# Designing an antibody Fv against a DUF1659 protein

The target is a DUF1659 domain-containing protein from Bacillaceae, possibly just one domain of it. Its binding site is formed mostly by β-strands, with lysines and an arginine among polar and hydrophobic side chains.

Target sequence: MAISNPFDTNVQLVFDAGVDGEGKPVFKKRTYSNFKTDSTPDQIYQVAQALSSLNNLPLYSVQRVDKHEIVE

Starting antibody Fv: VH: QVQLVQSGGGLVQPGGSLRVSCAASGFTLNDYYMDWVRQAPGKGFEWVGRSKNKADNYTTEYAASVRGRFTISRHTSEDLLYLELNTVKTEDTAVYFCAREQPDSFGSGFLLTGFDIWGQGTMVTVSS VL: DIQMTQSPSSVSASVGDRVIITCRASQGDGIDVAWYQQKPGRAPRLLIYDAIYLQSGVPSRFSGRGSGTEFTLTINSLQPEDFATYYCQQNEVVPLTFGGGTKVEIK

Modelled complex:
């Protein structure tokens, strides 16, 4: 019986950074690789909102990327 | 098959001029930001400049080391990208690569994520 | 300009070894990077984009991590075809800049 073991949780945040001098939308992406694999969606979103407040940029999206090892 | 095939290059004297060409096949060049990146013999990479896509009017940006001397242009109907090297110096000696910018996987547009397709490289030697 | 400092500059390793390559940006909070593999006389190959995503066709033994200004590329079980030079690249701020490279050599 194969099982799936989480071993790495990464969070990618995209912030709305306004527009450039040509009026084109600008985004900033930040990757954070130090999340515990058992982090909840609420915990992740609270961190994302805190980071949005600190950098004063609106949060555009929050993505969670998990890596798993498949073992027998 | 998606690929970039380069041509041109060779030996040029200091102060001279040279053109390197990059031909796209398997994709429409006009849809992509395209870059030139150079690698001096035995060294790492230096970004040379960028041509934006059709949606952004093909505007260009250059590294300070080449601004005013190099020109990036396109033949838009033929899927060709050019680098014109003018007033060349010995420090311009390098292999020149054209590279395609991979768009953001988010679908949000305009974040460069990396160069997913590279030309094979073209050697330019500046020597008297 | 953002300087990308890559370490080590070279590593001598055997097939099956775990290899870790580090890249540090001189400034910028949360700069994302791409990782490339280059073999002699060849163009670079994109391995990792957005710090953590494998490019299509890249073996899963390659992985990327990063936070803030520090990023790593890990090769989890080195194979004969992995002996090459590896470069990181920041792609958020013009001028785009590369790390100095890490040569992975057979022991």
């Amino acid at each position: 019986m194969a099982i799936s073991n989480p071993f790495d949780t990464n969070v990618q945040l995209v912030f709305d950074a306004g527009v450039d001098g040509e009026g084109k939308p600008v985004f900033k992406k930040r990757t954070y690789s130090n999340f515990k694999t058992d982090s909840t969606p609420d915990q992740i979103y609270q961190v994302a909102q805190a980071l949005s407040s600190l950098n004063n940029l609106p949060l555009y999206s929050v993505q969670r990327v998990d890596k798993h090892e498949i073992v027998e | 098959q998606v690929q970039l095939v380069q041509s041109g290059g060779g030996l040029v004297q200091p102060g001279g001029s040279l053109r390197v060409s990059c031909a796209a096949s398997g994709f429409t060049l006009n849809d992509y930001y395209m870059d030139w990146v150079r690698q001096a013999p035995g060294k790492g990479f230096e970004w040379v400049g960028r041509s934006k896509n059709k949606a952004d009017n093909y505007t260009t940006e250059y590294a300070a080391s080449v601004r005013g001397r190099f020109t990036i242009s396109r033949h838009t109907s033929e899927d060709l990208l050019y680098l014109e090297l003018n007033t060349v110096k010995t420090e311009d000696t390098a292999v020149y690569f054209c590279a395609r910018e991979q768009p953001d996987s988010f679908g949000s547009g305009f974040l460069l994520t990396g160069f997913d397709i590279w030309g094979q490289g073209t050697m330019v030697t500046v020597s008297s | 300009d953002i300087q990308m400092t890559q370490s080590p500059s070279s590593v001598s390793a055997s097939v099956g070894d775990r290899v870790i390559i580090t890249c540090r940006a001189s400034q910028g909070d949360g700069i994302d990077v791409a990782w490339y593999q280059q073999k002699p006389g060849r163009a670079p190959r994109l391995l990792i984009y957005d710090a953590i995503y494998l490019q299509s066709g890249v073996p899963s033994r390659f992985s990327g991590r990063g936070s803030g200004t520090e990023f790593t590329l890990t090769i989890n079980s080195l194979q004969p075809e992995d002996f090459a030079t590896y470069y990181c690249q920041q792609n958020e701020v013009v001028p785009l800049t590369f790390g100095g490279g890490t040569k992975v050599e057979i022991k």

All structures and binding effects here are inferred by computation, not observed. Heavy- and light-chain residues carry the prefixes H: and L:, and target residues carry none. Numbering is sequential along each chain. Each step changes the template, meaning the best design so far, and is compared with it.

## Step 1: L:D50Y

Judged against the template, L:D50Y confers diminished predicted binding. L:Asp50, in CDR-L2, forms a salt bridge with Lys29, whereas the tyrosine variant cannot be placed reliably on the target. Trading a compact carboxylate for a neutral ring probably deprives the lysine of its partner. The template stays.

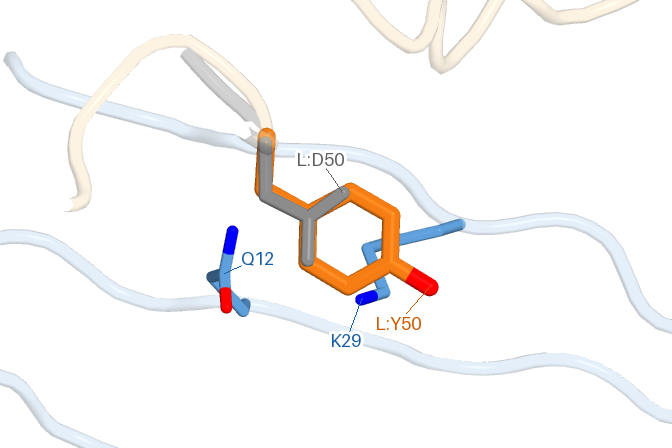
L:D50Y overlaid on the template's pose near Gln12 and Lys29, with the old side chain gray, the new one orange and target residues blue. The close-ups each come from a single predicted structure, whose polar contacts are dashed; the text counts only contacts that most of the models share.

## Step 2: H:K52R, H:L111I and L:V93D

Modeling suggests that, upon H:K52R, H:L111I and L:V93D, the binder gains affinity. In CDR-H2, H:Arg52 grazes Asp20, where the lysine had no steady contact. In CDR-H3, H:Ile111 lies against Phe27 and Lys29, as the leucine did. In CDR-L3, L:Asp93 replaces an unengaged valine and forms a salt bridge with Lys28.

Nearby, L:Glu92 also pairs with Lys28, and L:Asp29 comes against Asn55. Better charge matching is a plausible explanation, but no change can be credited alone. All three enter the template.

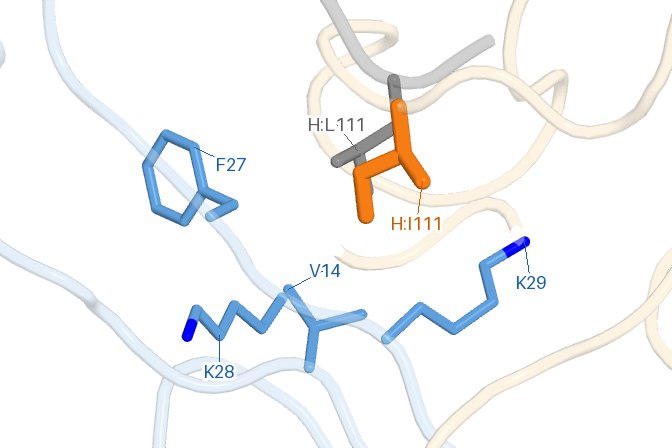
H:L111I with Val14, Phe27, Lys28 and Lys29.

## Step 3: L:D50F

According to the prediction, L:D50F makes the binder much worse at holding the target. L:Asp50 pairs with Lys29 and hydrogen-bonds to Thr31 through backbone atoms; with phenylalanine, no dependable pose emerges. Like tyrosine, this ring adds bulk and cannot balance the lysine's charge. Aspartate is kept.

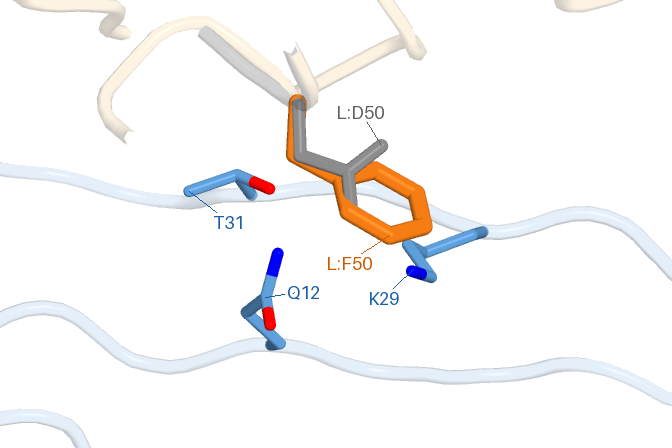
L:D50F overlaid on the template's pose, with Gln12, Lys29 and Thr31.

## Step 4: L:D29A

Given L:D29A, the model expects greatly diminished binding. L:Asp29, in CDR-L1, forms a salt bridge with Arg30 and rests against Asn55. Alanine is too short and nonpolar to take over, which may be why the variant's placement is uncertain. The change is dropped.

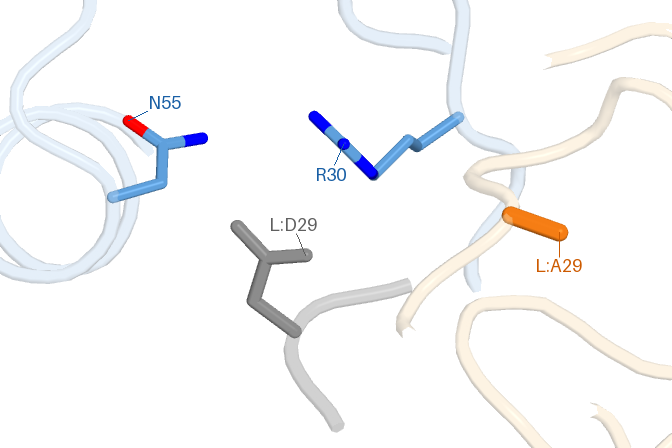
L:D29A overlaid on the template's pose, with Arg30 and Asn55.

## Step 5: L:D32K

What L:D32K produces is much weaker predicted binding. L:Asp32, also in CDR-L1, hydrogen-bonds to Thr31, while the lysine variant finds no convincing pose. A long, positive side chain beside Lys29 and Arg30 probably brings repulsion and crowding. The template stands.

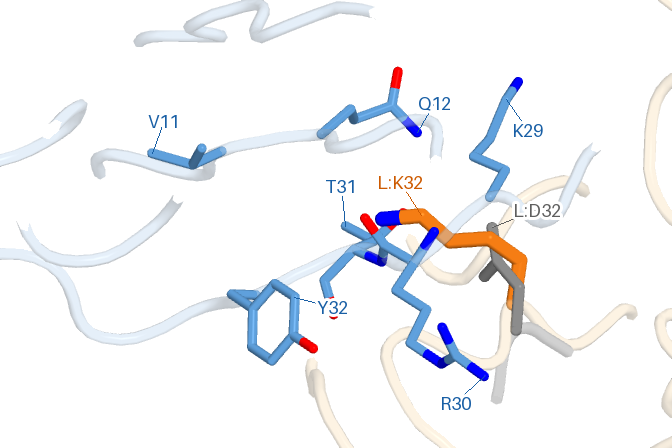
L:D32K overlaid on the template's pose, with Lys29, Arg30, Thr31 and Tyr32.

## Step 6: L:G30L

Relative to the template, L:G30L confers sharply diminished predicted binding. L:Gly30 makes a backbone hydrogen bond to Arg30; with leucine, the complex cannot be modeled with confidence. Glycine permits close approach and unusual backbone angles, and a large side chain may compromise either. Glycine stays.

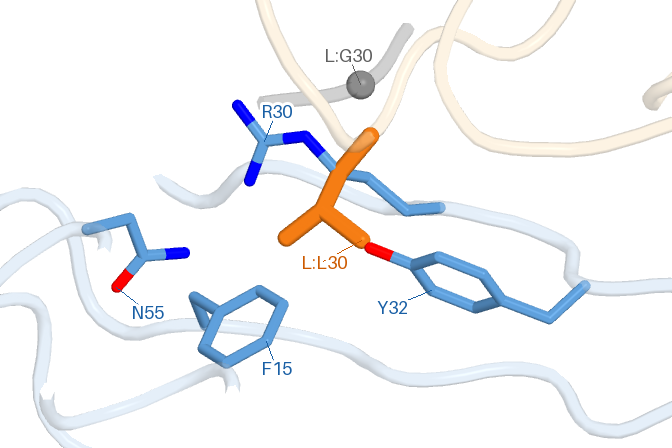
L:G30L overlaid on the template's pose, with Phe15, Arg30, Tyr32 and Asn55.

## Step 7: L:Y53T

Modeling suggests that the binder gains affinity upon L:Y53T. L:Tyr53, in CDR-L2, lies against Gln12 and hydrogen-bonds to it, whereas threonine only brushes it. L:Asp29 also loses its contact with Asn55. These losses do not explain the gain, though a smaller side chain might let the loop settle more comfortably. L:Thr53 joins the template.

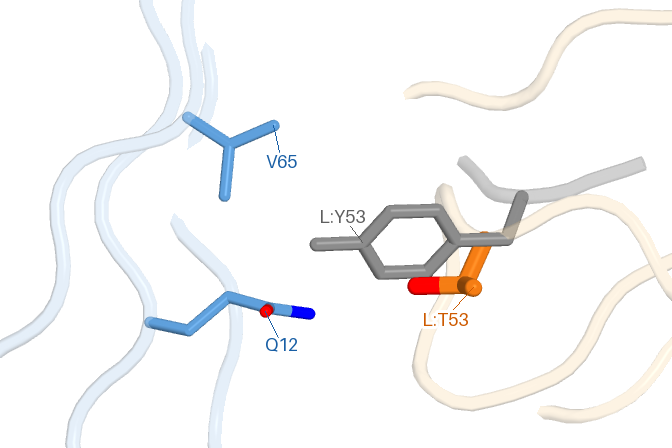
L:Y53T with Gln12 and Val65.

## Step 8: L:G30W

According to the prediction, L:G30W leaves the binder far worse at holding the target. Tryptophan keeps glycine's backbone hydrogen bond to Arg30 and adds packing against Arg30, Tyr32 and Leu51. However, H:Ile111 and L:Asp32 lose contact with Lys29, and the salt bridge from L:Asp93 to Lys28 breaks. The ring appears to win local contacts by displacing the wider interface. It is not retained.

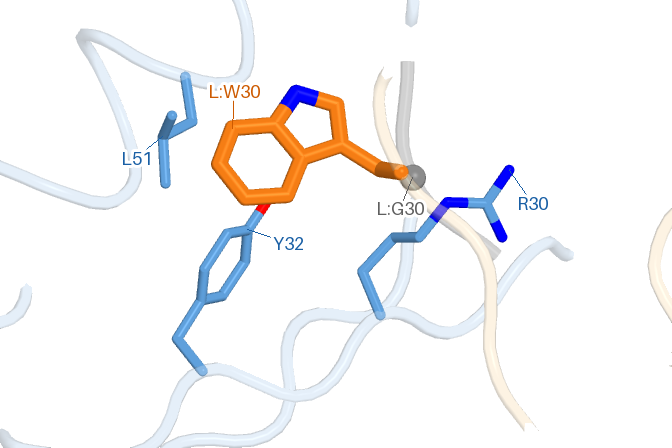
L:G30W with Arg30, Tyr32 and Leu51.

## Step 9: L:D29S

Given L:D29S, the model expects much poorer binding. In this template L:Asp29 holds Arg30 through a backbone hydrogen bond, yet the serine variant has no trustworthy pose. Since serine and alanine both remove the charge, attraction to Arg30 probably matters even when no salt bridge is modeled. Aspartate remains.

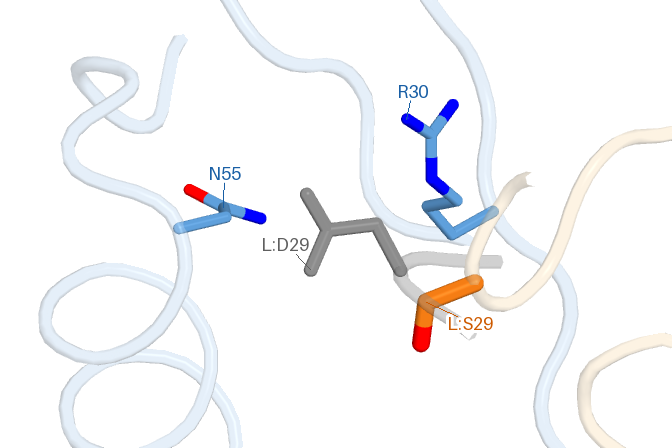
L:D29S with Arg30 and Asn55.

## Step 10: L:D32N

What L:D32N produces is tighter predicted binding. Aspartate and asparagine both lie against Lys29, so the contacts do not account for the difference. Asparagine keeps the size, sheds the charge and can donate hydrogen bonds. Together with the lysine result, this suggests a position suited to a compact polar group that need not be acidic. L:Asn32 is carried forward.

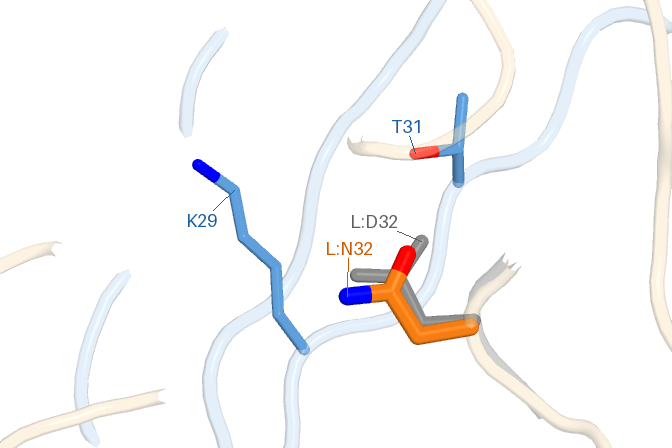
L:D32N with Lys29 and Thr31.

## Step 11: L:E92A

Judged against the template, L:E92A confers greatly diminished predicted binding. L:Glu92, in CDR-L3, forms salt bridges with Lys28 and Arg30, and also meets Lys28 through packing and a backbone hydrogen bond. The alanine variant cannot be positioned reliably, probably because it lacks the reach and charge to link these basic residues. Glutamate is kept.

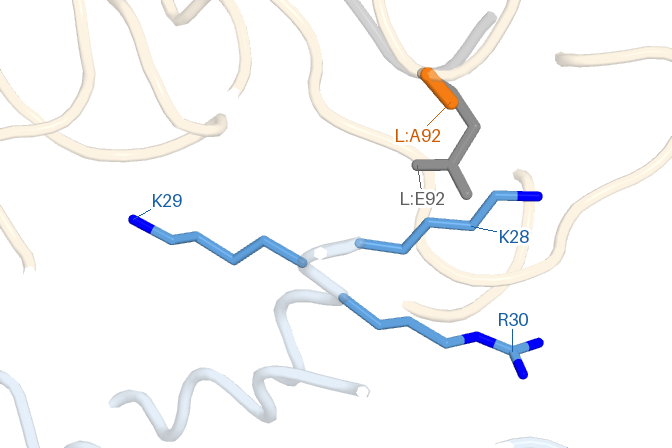
L:E92A with Lys28, Lys29 and Arg30.

## Step 12: H:Y33K

Modeling suggests that, upon H:Y33K, the binder roughly retains its affinity. H:Tyr33, in CDR-H1, only skims Lys24, and lysine makes no lasting contact. Elsewhere, L:Asp29 regains its salt bridge with Arg30. The position seems peripheral, and the template keeps its tyrosine.

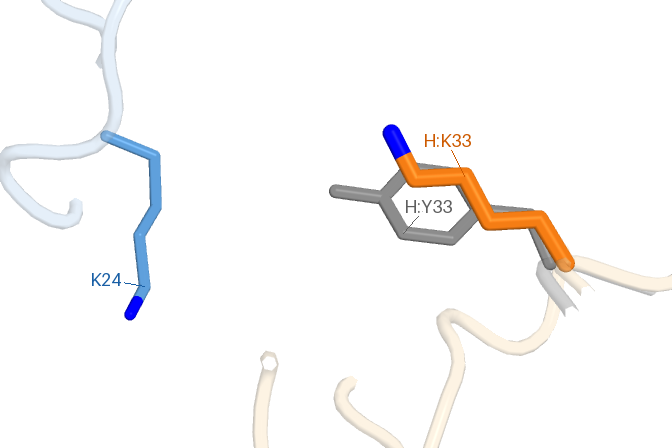
H:Y33K with Lys24.

## Step 13: H:D56E, L:A51D and L:I52F

According to the prediction, H:D56E, L:A51D and L:I52F together make the binder far worse at holding the target. In the template, H:Asp56 of CDR-H2 pairs with Lys24. In CDR-L2, L:Ala51 touches Thr31, and L:Ile52 nestles among Asn10, Thr31 and Val65.

The variant yields no credible pose. Every replacement is larger, and one puts a charge into a close contact, so crowding is plausible, but the responsible change cannot be identified. None is kept.

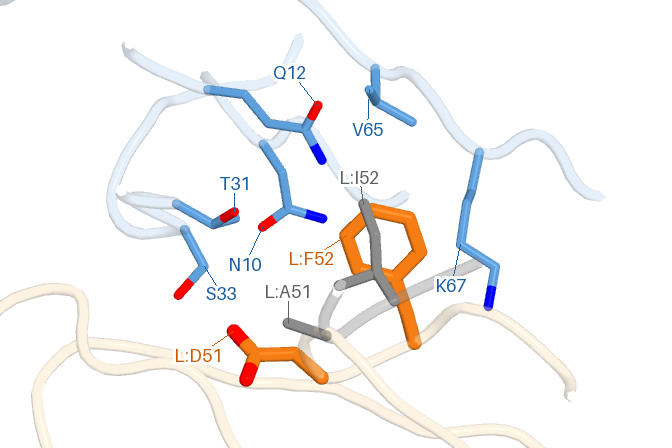
L:I52F and L:A51D with Asn10, Gln12, Thr31, Ser33 and Val65.

## Step 14: L:D50L

Given L:D50L, the model expects severely diminished binding. L:Asp50 pairs with Lys29 and has backbone hydrogen bonds with Gln12 and Thr31; the leucine variant's pose is unresolved. Leucine is much nearer to aspartate in shape than the rings are, so the missing carboxylate is the likeliest common cause. The template is unchanged.

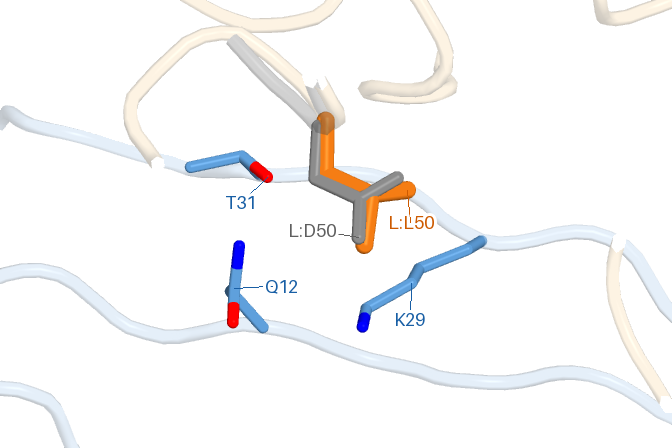
L:D50L overlaid on the template's pose, with Gln12, Lys29 and Thr31.

## Step 15: L:G30F

What L:G30F produces is far weaker predicted binding. Glycine lightly touches Arg30 here, while phenylalanine finds no steady partner. L:Asn32 loses Lys29, and L:Glu92 loses its backbone hydrogen bond to Lys28. As with leucine and tryptophan, bulk seems to disturb how the light chain sits. Glycine is retained.

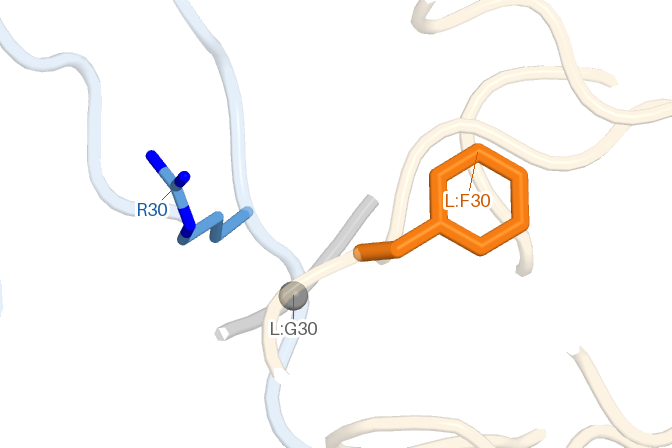
L:G30F with Arg30.

## Step 16: L:I52L

Compared with the template, L:I52L confers diminished predicted binding. Leucine keeps isoleucine's contacts with Asn10, Thr31 and Val65 and adds Gln12, while L:Gly68 gains a backbone hydrogen bond with Thr31. The added contacts leave the loss unexplained; perhaps β-branched isoleucine better supports the local shape. The change is dropped.

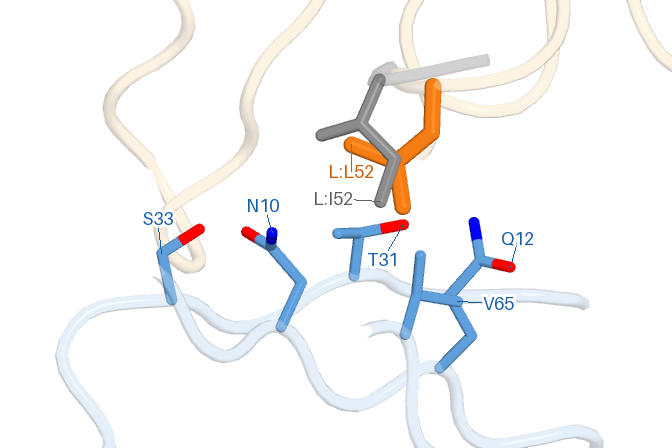
L:I52L with Asn10, Gln12, Thr31, Ser33 and Val65.

## Step 17: H:F106L, L:T53S and L:E92K

Modeling suggests that, upon H:F106L, L:T53S and L:E92K, the binder loses much of its affinity. In the template, H:Phe106 of CDR-H3 sits against Val14, Phe27 and Tyr60, L:Thr53 grazes Gln12, and L:Glu92 pairs with Lys28 and Arg30. The variant has no reliable placement.

Charge reversal at L:Glu92 is a strong suspect, given the alanine result, but losing the aromatic ring or threonine's methyl group could contribute. All three changes are discarded.

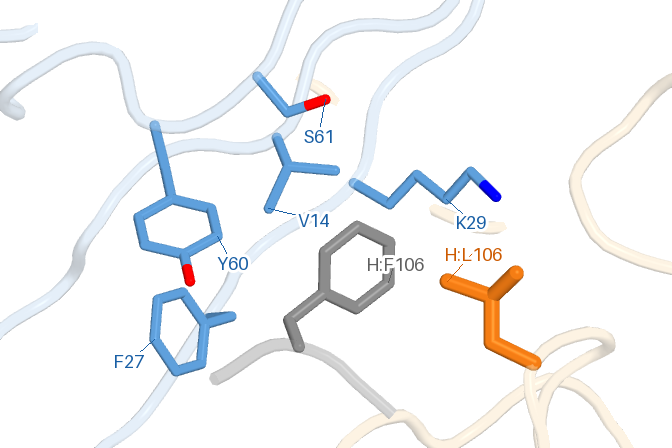
H:F106L overlaid on the template's pose, with Val14, Phe27, Tyr60 and Ser61.

## Step 18: H:E101M

According to the prediction, H:E101M makes the binder better at holding the target. Neither glutamate nor methionine at this CDR-H3 position contacts the target steadily, but H:Phe106 now also reaches Ser61. The effect is presumably indirect, perhaps through the shape of the loop. H:Met101 enters the template.

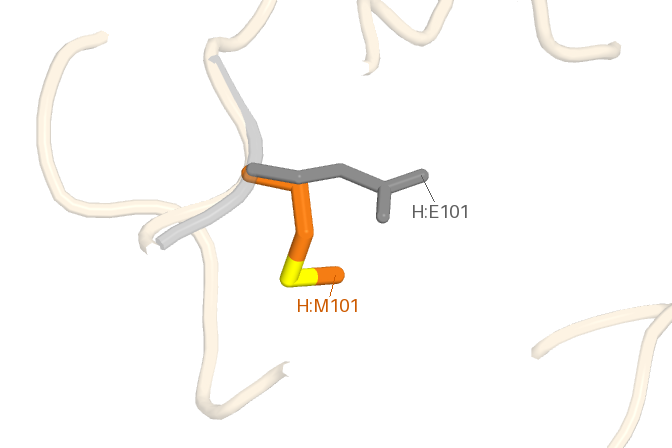
H:E101M with the previous binder overlaid on the new pose and no target residue close enough to draw.

## The resulting design

The best design carries H:K52R, H:E101M, H:L111I, L:D32N, L:Y53T and L:V93D. It is predicted to bind far better than the starting Fv, with a confidently modeled interface.

Final sequence: VH: QVQLVQSGGGLVQPGGSLRVSCAASGFTLNDYYMDWVRQAPGKGFEWVGRSRNKADNYTTEYAASVRGRFTISRHTSEDLLYLELNTVKTEDTAVYFCARMQPDSFGSGFILTGFDIWGQGTMVTVSS VL: DIQMTQSPSSVSASVGDRVIITCRASQGDGINVAWYQQKPGRAPRLLIYDAITLQSGVPSRFSGRGSGTEFTLTINSLQPEDFATYYCQQNEDVPLTFGGGTKVEIK

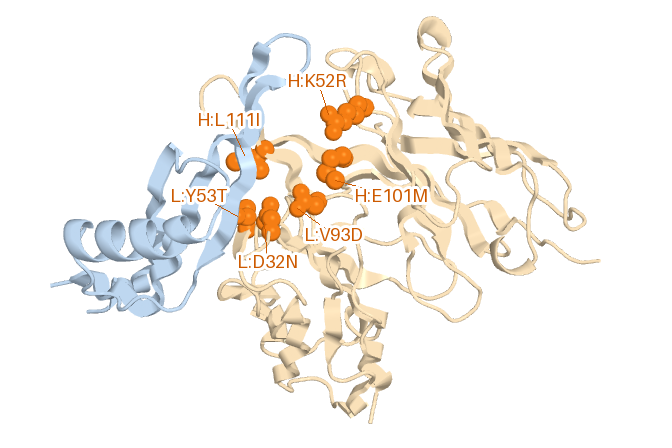
The final complex, with the target pale blue, the binder pale orange and side chains that differ from the start as orange spheres.

## What this target wants from a binder

The predictions favor acidic partners for the basic stretch from Lys28 to Arg30: L:Asp50 for Lys29, and L:Glu92 and L:Asp29 by Arg30. L:Asp93 pairs with Lys28, though its benefit is not isolated. Among these charges, the models prefer L:Gly30 and the compact, neutral L:Asn32.

Hydrophobic contact comes from H:Phe106 against Val14, Phe27 and Tyr60, H:Phe110 against Lys24 and Val26, and H:Ile111 against Phe27 and Lys29. In CDR-L2, the predictions favor β-branched L:Ile52 by Thr31 and Val65, and small L:Thr53 by Gln12. Away from the target, H:Met101 is preferred to glutamate.

Other modeled contacts are not tested individually. Backbone hydrogen bonds join H:Phe110 to Pro25 and Phe27, H:Ala55 to Gly21, and framework L:Gly66 to Ser33, while L:Arg65 pairs with Asp8.

The predictions argue against removing the acids L:Asp29, L:Asp50 or L:Glu92, putting lysine in place of L:Asn32, or replacing L:Gly30 with a bulky residue. They also warn against choosing a side chain merely because it touches more of the target.